# Side-chain changes in a nanobody designed against MopA

A tryptophan on a helix of MopA, a molybdenum-pterin-binding protein from Pseudomonadota, lay at the centre of the site studied here, with a tyrosine one turn away and a glycine-rich loop nearby. All structures were generated by modelling, and the effects on binding were predicted by scoring those interfaces, not measured.

Target sequence: MSGRRRYATFMDASNPSSSSPGAGTPRVRLQIKQGAAIGPGKAALLEALERTGSISAAGRELGMSYRRAWLLIHSVNQAYRQPLVEASKGGAGGGGAQLTPLGREVLSLYRRMERKALRAIQPEIETLQQMLHE

Starting nanobody (VHH): QVQLQESGGGVVGPGGSLRLACAFSGRTSSINDIAWFRQTPGEERDFVAAIDLSGGTTSYGDFVEGRFTITRDNAKNTVNLQMNFLKPEDTADYYCAAMVLTGRRGIIEYWGQGTQVTVSS

Modelled complex:
């Protein structure tokens, strides 16, 4: 039990084809309430939603199954006192989706936390990297 | 409130084709996606295809492998599923669903009654 950090193991097992371009770049996973409130998957989906205006298009961009994309949006809207994602009525023929002001704030805060955490552990990362097999 | 009605199911031989239709009515402007699922007795529903009504983006389940095409006809408030090169394993009850984003309550799913597709030799 004592040798492995759960979030490092979880990342290796759960996200083989992610949108991450930086092979070899250290990553850290931050999860609030075991990911119920926010985590790397939900954050990525919210970012993709800002680009696409559609939950299904955002999921497709990330290589995420249709059901998982909708499940993550359902989950994040349940986790907060106000929804993070709302229907957009600007499109013809039906509804799109967009981040609410709270959704943008939560996403921004998560990314700031992620950057701060990575910076804080950089010396430990460098030490571990010297211990790795090439 | 959204109402859905499937049609177009039937019996066809292997390699054959069927065209399913999903007619939707009620508060149709609230619908984000129309999706097709299928179910065999004793199993969970499998995702087949979906179309996003705002931008027309389509998605397909892995087992579809290019054999099915989902399209919409805005003039008739219908979404169609063209099913080609049917195999016996495609035999199932096919359901259409409307996915509605409701904010804090998350997602509401409206379902049709289903239409049977049977692929037999």
């Amino acid at each position: 039990m004592s040798g492995r950090r759960r979030y490092a193991t979880f990342m290796d097992a759960s996200n083989p084809s992610s949108s991450s371009p930086g092979a070899g770049t250290p990553r850290v996973r931050l999860q609030i309430k075991q990911g119920a409130a926010i985590g790397p998957g939900k954050a990525a989906l919210l970012e993709a939603l800002e680009r696409t205006g559609s939950i299904s298009a955002a999921g497709r961009e990330l290589g995420m199954s249709y059901r998982r994309a909708w499940l993550l949006i359902h989950s994040v809207n349940q986790a907060y006192r106000q929804p993070l994602v709302e229907a957009s009525k600007g499109g013809a023929g039906g509804g799109g989706a967009q981040l609410t002001p709270l959704g943008r704030e939560v996403l921004s805060l998560y990314r700031r936390m992620e950057r701060k955490a990575l910076r804080a552990i950089q010396p430990e990362i460098e030490t571990l990297q010297q211990m790795l097999h090439e | 409130q959204v109402q859905l009605q499937e049609s177009g199911g039937g019996v066809v031989g292997p390699g054959g084709s069927l065209r399913l239709a999903c007619a939707f009515s009620g508060r149709t402007s609230s619908i984000n996606d129309i999706a097709w699922f299928r179910q065999t007795p004793g199993e969970e529903r499998d995702f087949v295809a979906a179309i996003d009504l705002s931008g027309g983006t389509t998605s397909y389940g892995d087992f579809v492998e290019g054999r099915f095409t989902i399209t919409r006809d805005n003039a008739k408030n219908t979404v169609n599923l063209q099913m080609n090169f049917l195999k016996p394993e495609d035999t199932a009850d096919y359901y259409c669903a409307a996915m509605v984003l409701t904010g804090r309550r998350g997602i509401i799913e409206y379902w049709g009654q289903g239409t049977q597709v049977t692929v037999s030799s």

Residues are numbered sequentially along each chain, without an antibody numbering scheme. In the starting model, binder Asn32, Asp33, Met99, Leu101 and Ile107 surrounded target Trp70, while Asp33, Ala35, Phe47 and Ala50 met target Tyr66. Each variant was built from, and compared with, the best design up to that point, called the reference.

## L53I

The L53I mutation in CDR2 scored above the starting design. Binder Leu53 had only grazed target Gly93 and Gly94, and isoleucine made no steady contact, so any benefit was probably indirect, perhaps through the effect of β-branching on the loop. Elsewhere, binder Phe37 gained packing on target Tyr66, and binder Ser59 and Arg104 gained hydrogen bonds, although some other contacts disappeared. This variant became the reference.

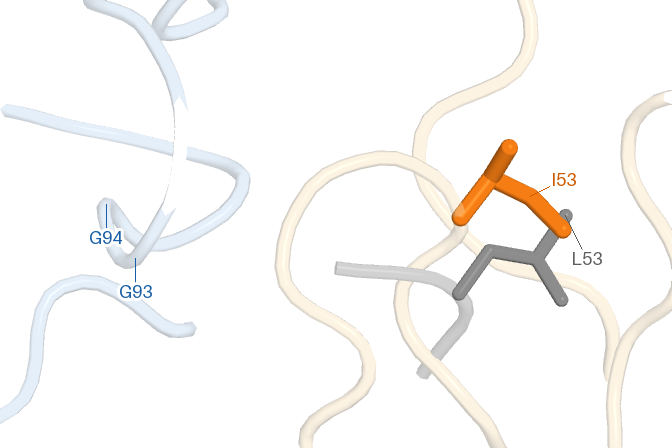
L53I near target Gly93 and Gly94, with the old side chain in gray, the new one in orange and target residues in blue. Dashes in these pictures mark polar contacts in a single prediction; some don't hold up in repeat predictions, and the text doesn't count them.

## M99F

Predicted affinity was essentially unchanged by M99F in CDR3. Methionine had packed on target Trp70, whereas phenylalanine also reached target Tyr66 and Phe10. An aromatic ring suits such neighbours, but the new hydrogen bonds from binder Ser59 and Arg104 were lost, possibly offsetting the gain. The reference stayed as it was.

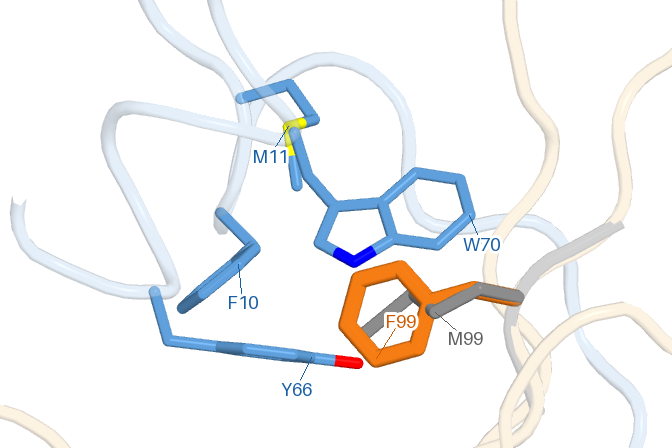
M99F with target Phe10, Met11, Tyr66 and Trp70, the old binder overlaid on the new pose.

## L101Y

L101Y, also in CDR3, had a strongly negative predicted effect and was discarded. Leucine had nestled against target Ile55, Trp70 and Ala87. With tyrosine, the complex could not be modelled reliably, which suggests that this largely nonpolar recess could not accommodate a longer, rigid ring bearing a hydroxyl.

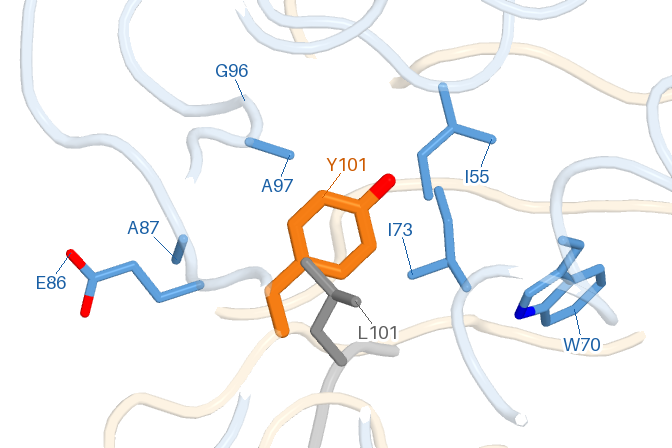
L101Y among target Ile55, Trp70, Ile73, Glu86, Ala87, Gly96 and Ala97.

## R104F

The R104F variant scored level with the reference and was not retained. This CDR3 arginine had hydrogen-bonded to the backbone of target Tyr80 and lain against target Arg81, while phenylalanine found no lasting partner. Those peripheral contacts apparently contributed little in this design.

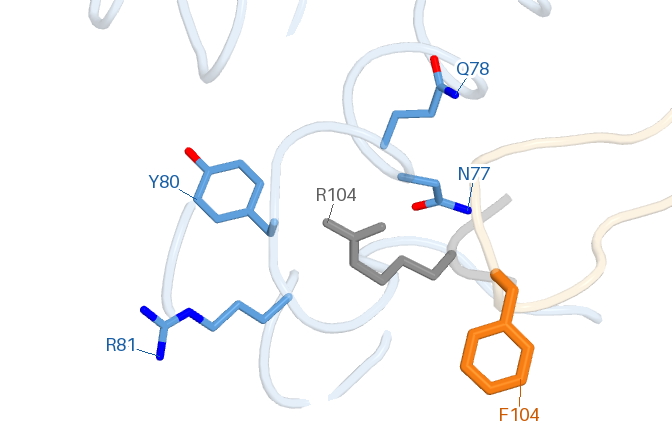
R104F beside target Asn77, Gln78, Tyr80 and Arg81.

## G106S

Predicted affinity fell with G106S, so the CDR3 glycine was kept. It had brushed target His74, Asn77 and Gln78, and serine brushed only Gln78. The binder shifted, regaining a few starting contacts but losing several hydrogen bonds, including that from the backbone of binder Ile107 to target His74. Glycine may have allowed a close approach or backbone conformation that serine disfavours.

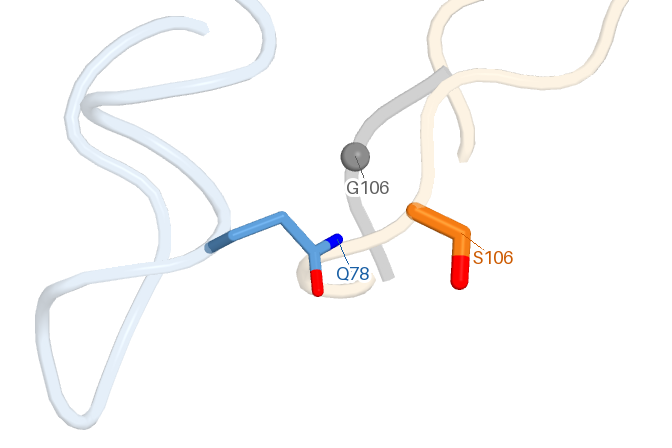
G106S near target Gln78, with the old binder superposed on the new pose.

## D52E

Lengthening the CDR2 aspartate through D52E made no appreciable difference to the score, and the mutation was dropped. Aspartate had only skimmed target Ser54, Gly95 and Gly96, whereas glutamate packed on and hydrogen-bonded to that serine. Binder Asn32 meanwhile lost its bond to the target Gly96 backbone, so one polar contact seems to have been traded for another.

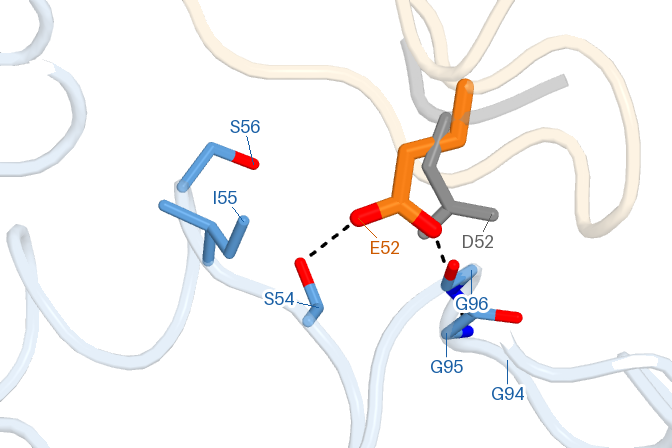
D52E with target Ser54, Ile55, Ser56 and Gly94 to Gly96.

## D33T

D33T in CDR1 scored far below the reference and was set aside. Threonine preserved the packing on target Trp70 but not the aspartate's hydrogen bond to target Tyr66. Binder Leu101 also lost contact with Trp70. A carboxylate is a good acceptor for a tyrosine hydroxyl, and the neutral, shorter-reaching threonine probably could not replace it in organising this central region.

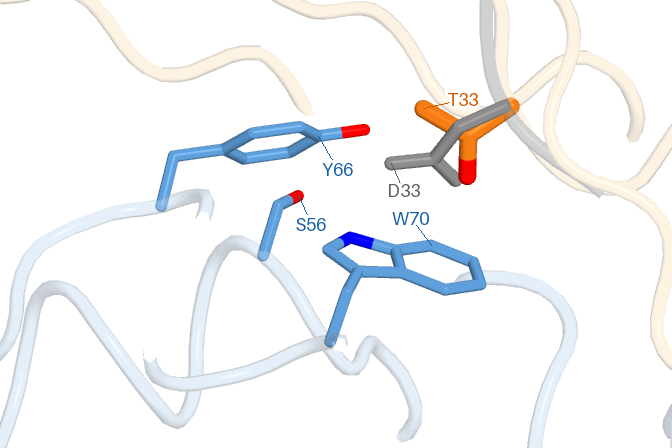
D33T beside target Ser56, Tyr66 and Trp70.

## I107V

With I107V in CDR3, predicted affinity rose, and the variant became the reference. Both residues packed on target Trp70 and His74 and made a backbone hydrogen bond to His74, so the contacts did not explain the gain. Valine, one carbon smaller, may simply have fitted more easily against the helix.

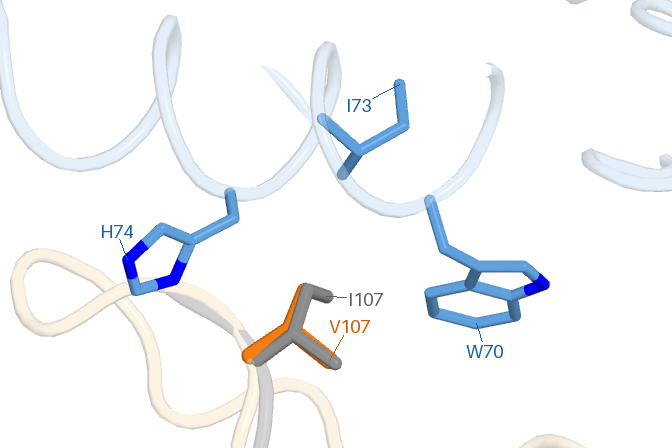
I107V against target Trp70, Ile73 and His74.

## S54A

The predicted effect of S54A in CDR2 was neutral, leaving the reference unchanged. Serine and alanine alike made only glancing contact with target Gly95 and Gly96, suggesting that the hydroxyl did little there.

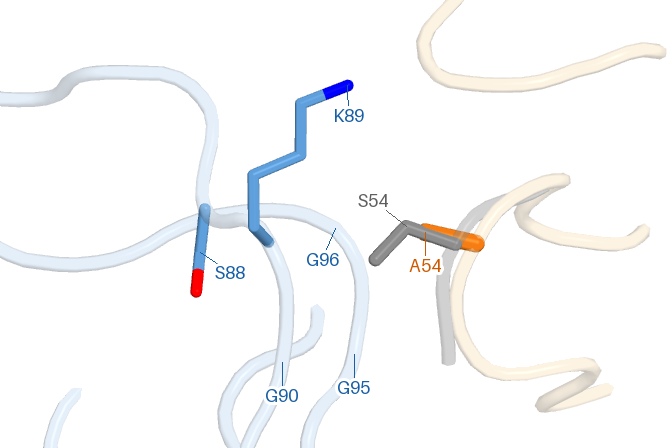
S54A near target Ser88, Lys89, Gly90, Gly95 and Gly96.

## N32H, S54N and R104E

Combining N32H, S54N and R104E, one in each CDR, caused a large fall in predicted affinity, and none was kept. Binder His32 packed more widely than asparagine, adding target Ser54 and Ile55, and its hydrogen bond went to the backbone of Ile55 instead of Gly96. Binder Asn54 remained marginal, and Glu104 lost the arginine's contacts with target Tyr80 to Gln82. Framework Phe37 also left target Tyr66 and Arg67. Disturbance of this central packing may have mattered, but no single mutation could be blamed.

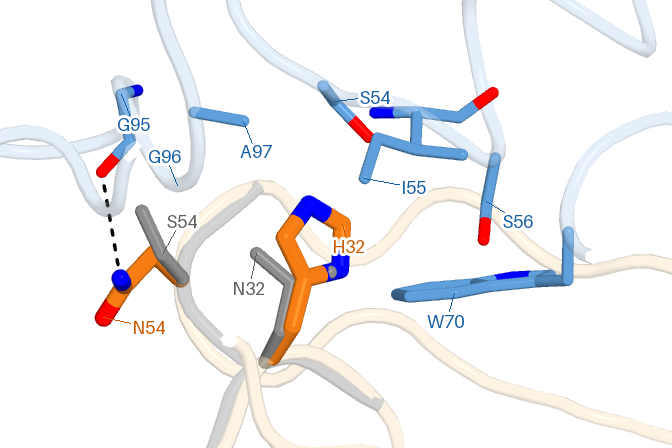
N32H and S54N near target Ser54 to Ser56, Trp70 and Gly95 to Ala97, the old binder overlaid on the new pose.

## S54P

S54P scored about the same as the reference and was not adopted. Proline packed on target Gly96, which serine had scarcely reached. As with alanine, the result suggested a tolerant position at the edge of the interface.

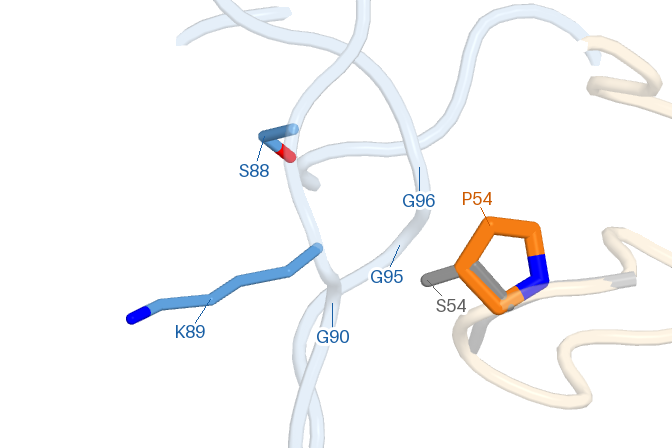
S54P near target Ser88, Lys89, Gly90, Gly95 and Gly96.

## M99F, T102R and R105L

Together, the CDR3 mutations M99F, T102R and R105L had a positive predicted effect, and all three entered the reference. Binder Phe99 added target Tyr66 to methionine's contact with Trp70. Neither residue at position 102 engaged the target steadily, and Leu105 preserved the arginine's backbone hydrogen bond to target Gln78. Aromatic packing was a plausible contributor, but M99F alone had been neutral in an earlier reference, so the gain could be assigned only to the combination.

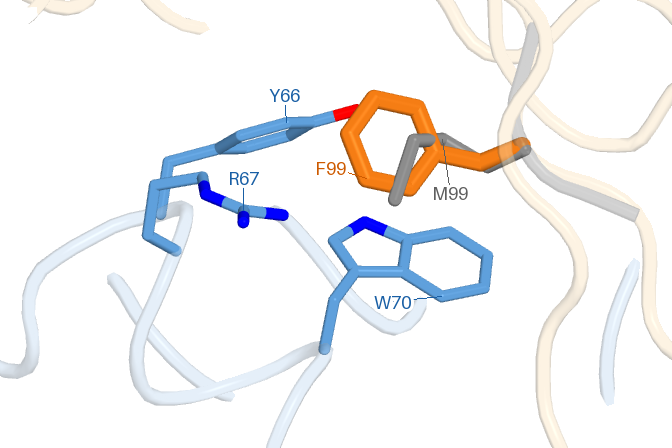
M99F with target Tyr66, Arg67 and Trp70.

## V107L

Predicted affinity declined with V107L, and valine stayed. Leucine maintained the contacts with target Trp70 and His74 but not the packing on target Ile73 that valine made in this reference. Despite new hydrogen bonds elsewhere, binder Leu101 lost contact with target Ile55. Since valine had also scored above isoleucine, the space appeared to suit the smaller side chain.

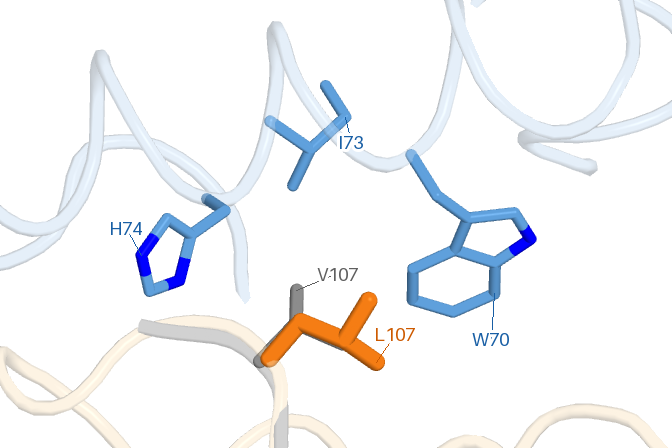
V107L against target Trp70, Ile73 and His74.

## D52E, T58N and R104Y

The variant carrying D52E, T58N and R104Y scored below the reference, which was retained. Binder Glu52 bonded to target Ser54 in place of the contacts that aspartate now made with target Gly95 and Gly96. Also in CDR2, Asn58 lost threonine's backbone hydrogen bond to target Arg60. Binder Tyr104 gave up the arginine's bonds to the backbone of target Tyr80 and Arg81. D52E and another aromatic at 104 had each been neutral earlier, but the cause could not be isolated among these lost polar contacts.

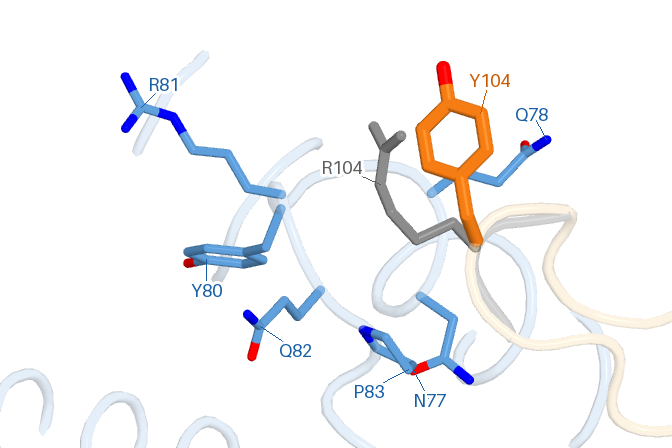
R104Y beside target Asn77, Gln78 and Tyr80 to Pro83.

## D33E, T58I and G103A

The joint predicted effect of D33E, T58I and G103A was negative, and they were not carried forward. Binder Glu33 kept its contacts with target Tyr66 and Trp70 and added hydrogen bonds to target Ser54 and Ser56. Binder Ile58 preserved the backbone bond to target Arg60, and Ala103, like glycine, only skirted target Asn77 and Pro83. Binder Leu105, however, lost its backbone bond to target Gln78. Strain from the longer acid or a restricted CDR3 could have been responsible; in either case, extra hydrogen bonds did not ensure a higher score.

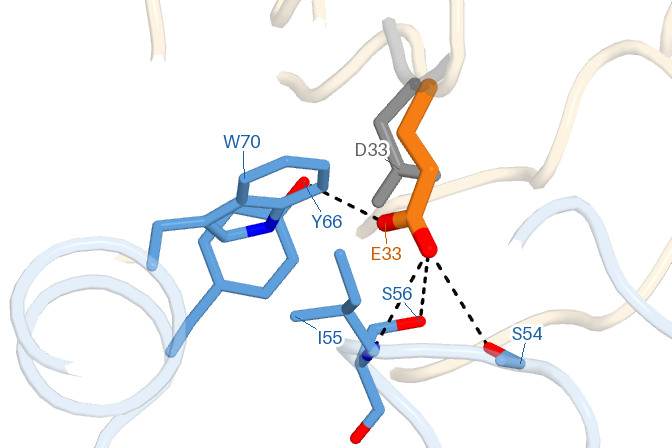
D33E with target Ser54, Ile55, Ser56, Tyr66 and Trp70.

## The resulting design

The best design carried L53I, M99F, T102R, R105L and I107V. It scored far above the starting nanobody, and its interface was modelled with confidence.

Final sequence: QVQLQESGGGVVGPGGSLRLACAFSGRTSSINDIAWFRQTPGEERDFVAAIDISGGTTSYGDFVEGRFTITRDNAKNTVNLQMNFLKPEDTADYYCAAFVLRGRLGVIEYWGQGTQVTVSS

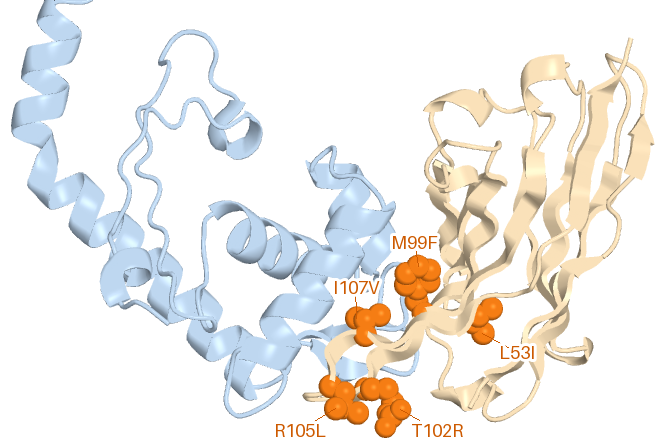
The whole final complex, with MopA in pale blue, the nanobody in pale orange and side chains that differ from the start as orange spheres.

## What the predictions favor against MopA

The predictions favor a binder that encloses target Tyr66 and Trp70 with closely fitting side chains. Aspartate at binder position 33 hydrogen-bonded to the tyrosine while packing on the tryptophan. Leucine suited position 101, in the recess beside target Ile55, and compact valine suited 107, against Trp70, Ile73 and His74. Position 99 accepted methionine or phenylalanine, the latter spanning both target rings. Binder Ala35, Phe37, Phe47 and Ala50, which were never varied, completed the packing around Tyr66.

Around this core, the predictions favor glycine at binder position 106 and isoleucine over leucine at 53, probably for the shape of their loops. The final model also had hydrogen bonds from CDR2 to target Ser56, Arg60 and the glycine-rich loop, and a salt bridge between binder Glu109 and target Arg67, though none was tested in isolation. Binder positions 52, 54 and 104 tolerated the single mutations tried, without predicted gain.

The changes to avoid are tyrosine at 101 and threonine at 33, which carried large predicted penalties, followed by serine at 106 and side chains larger than valine at 107.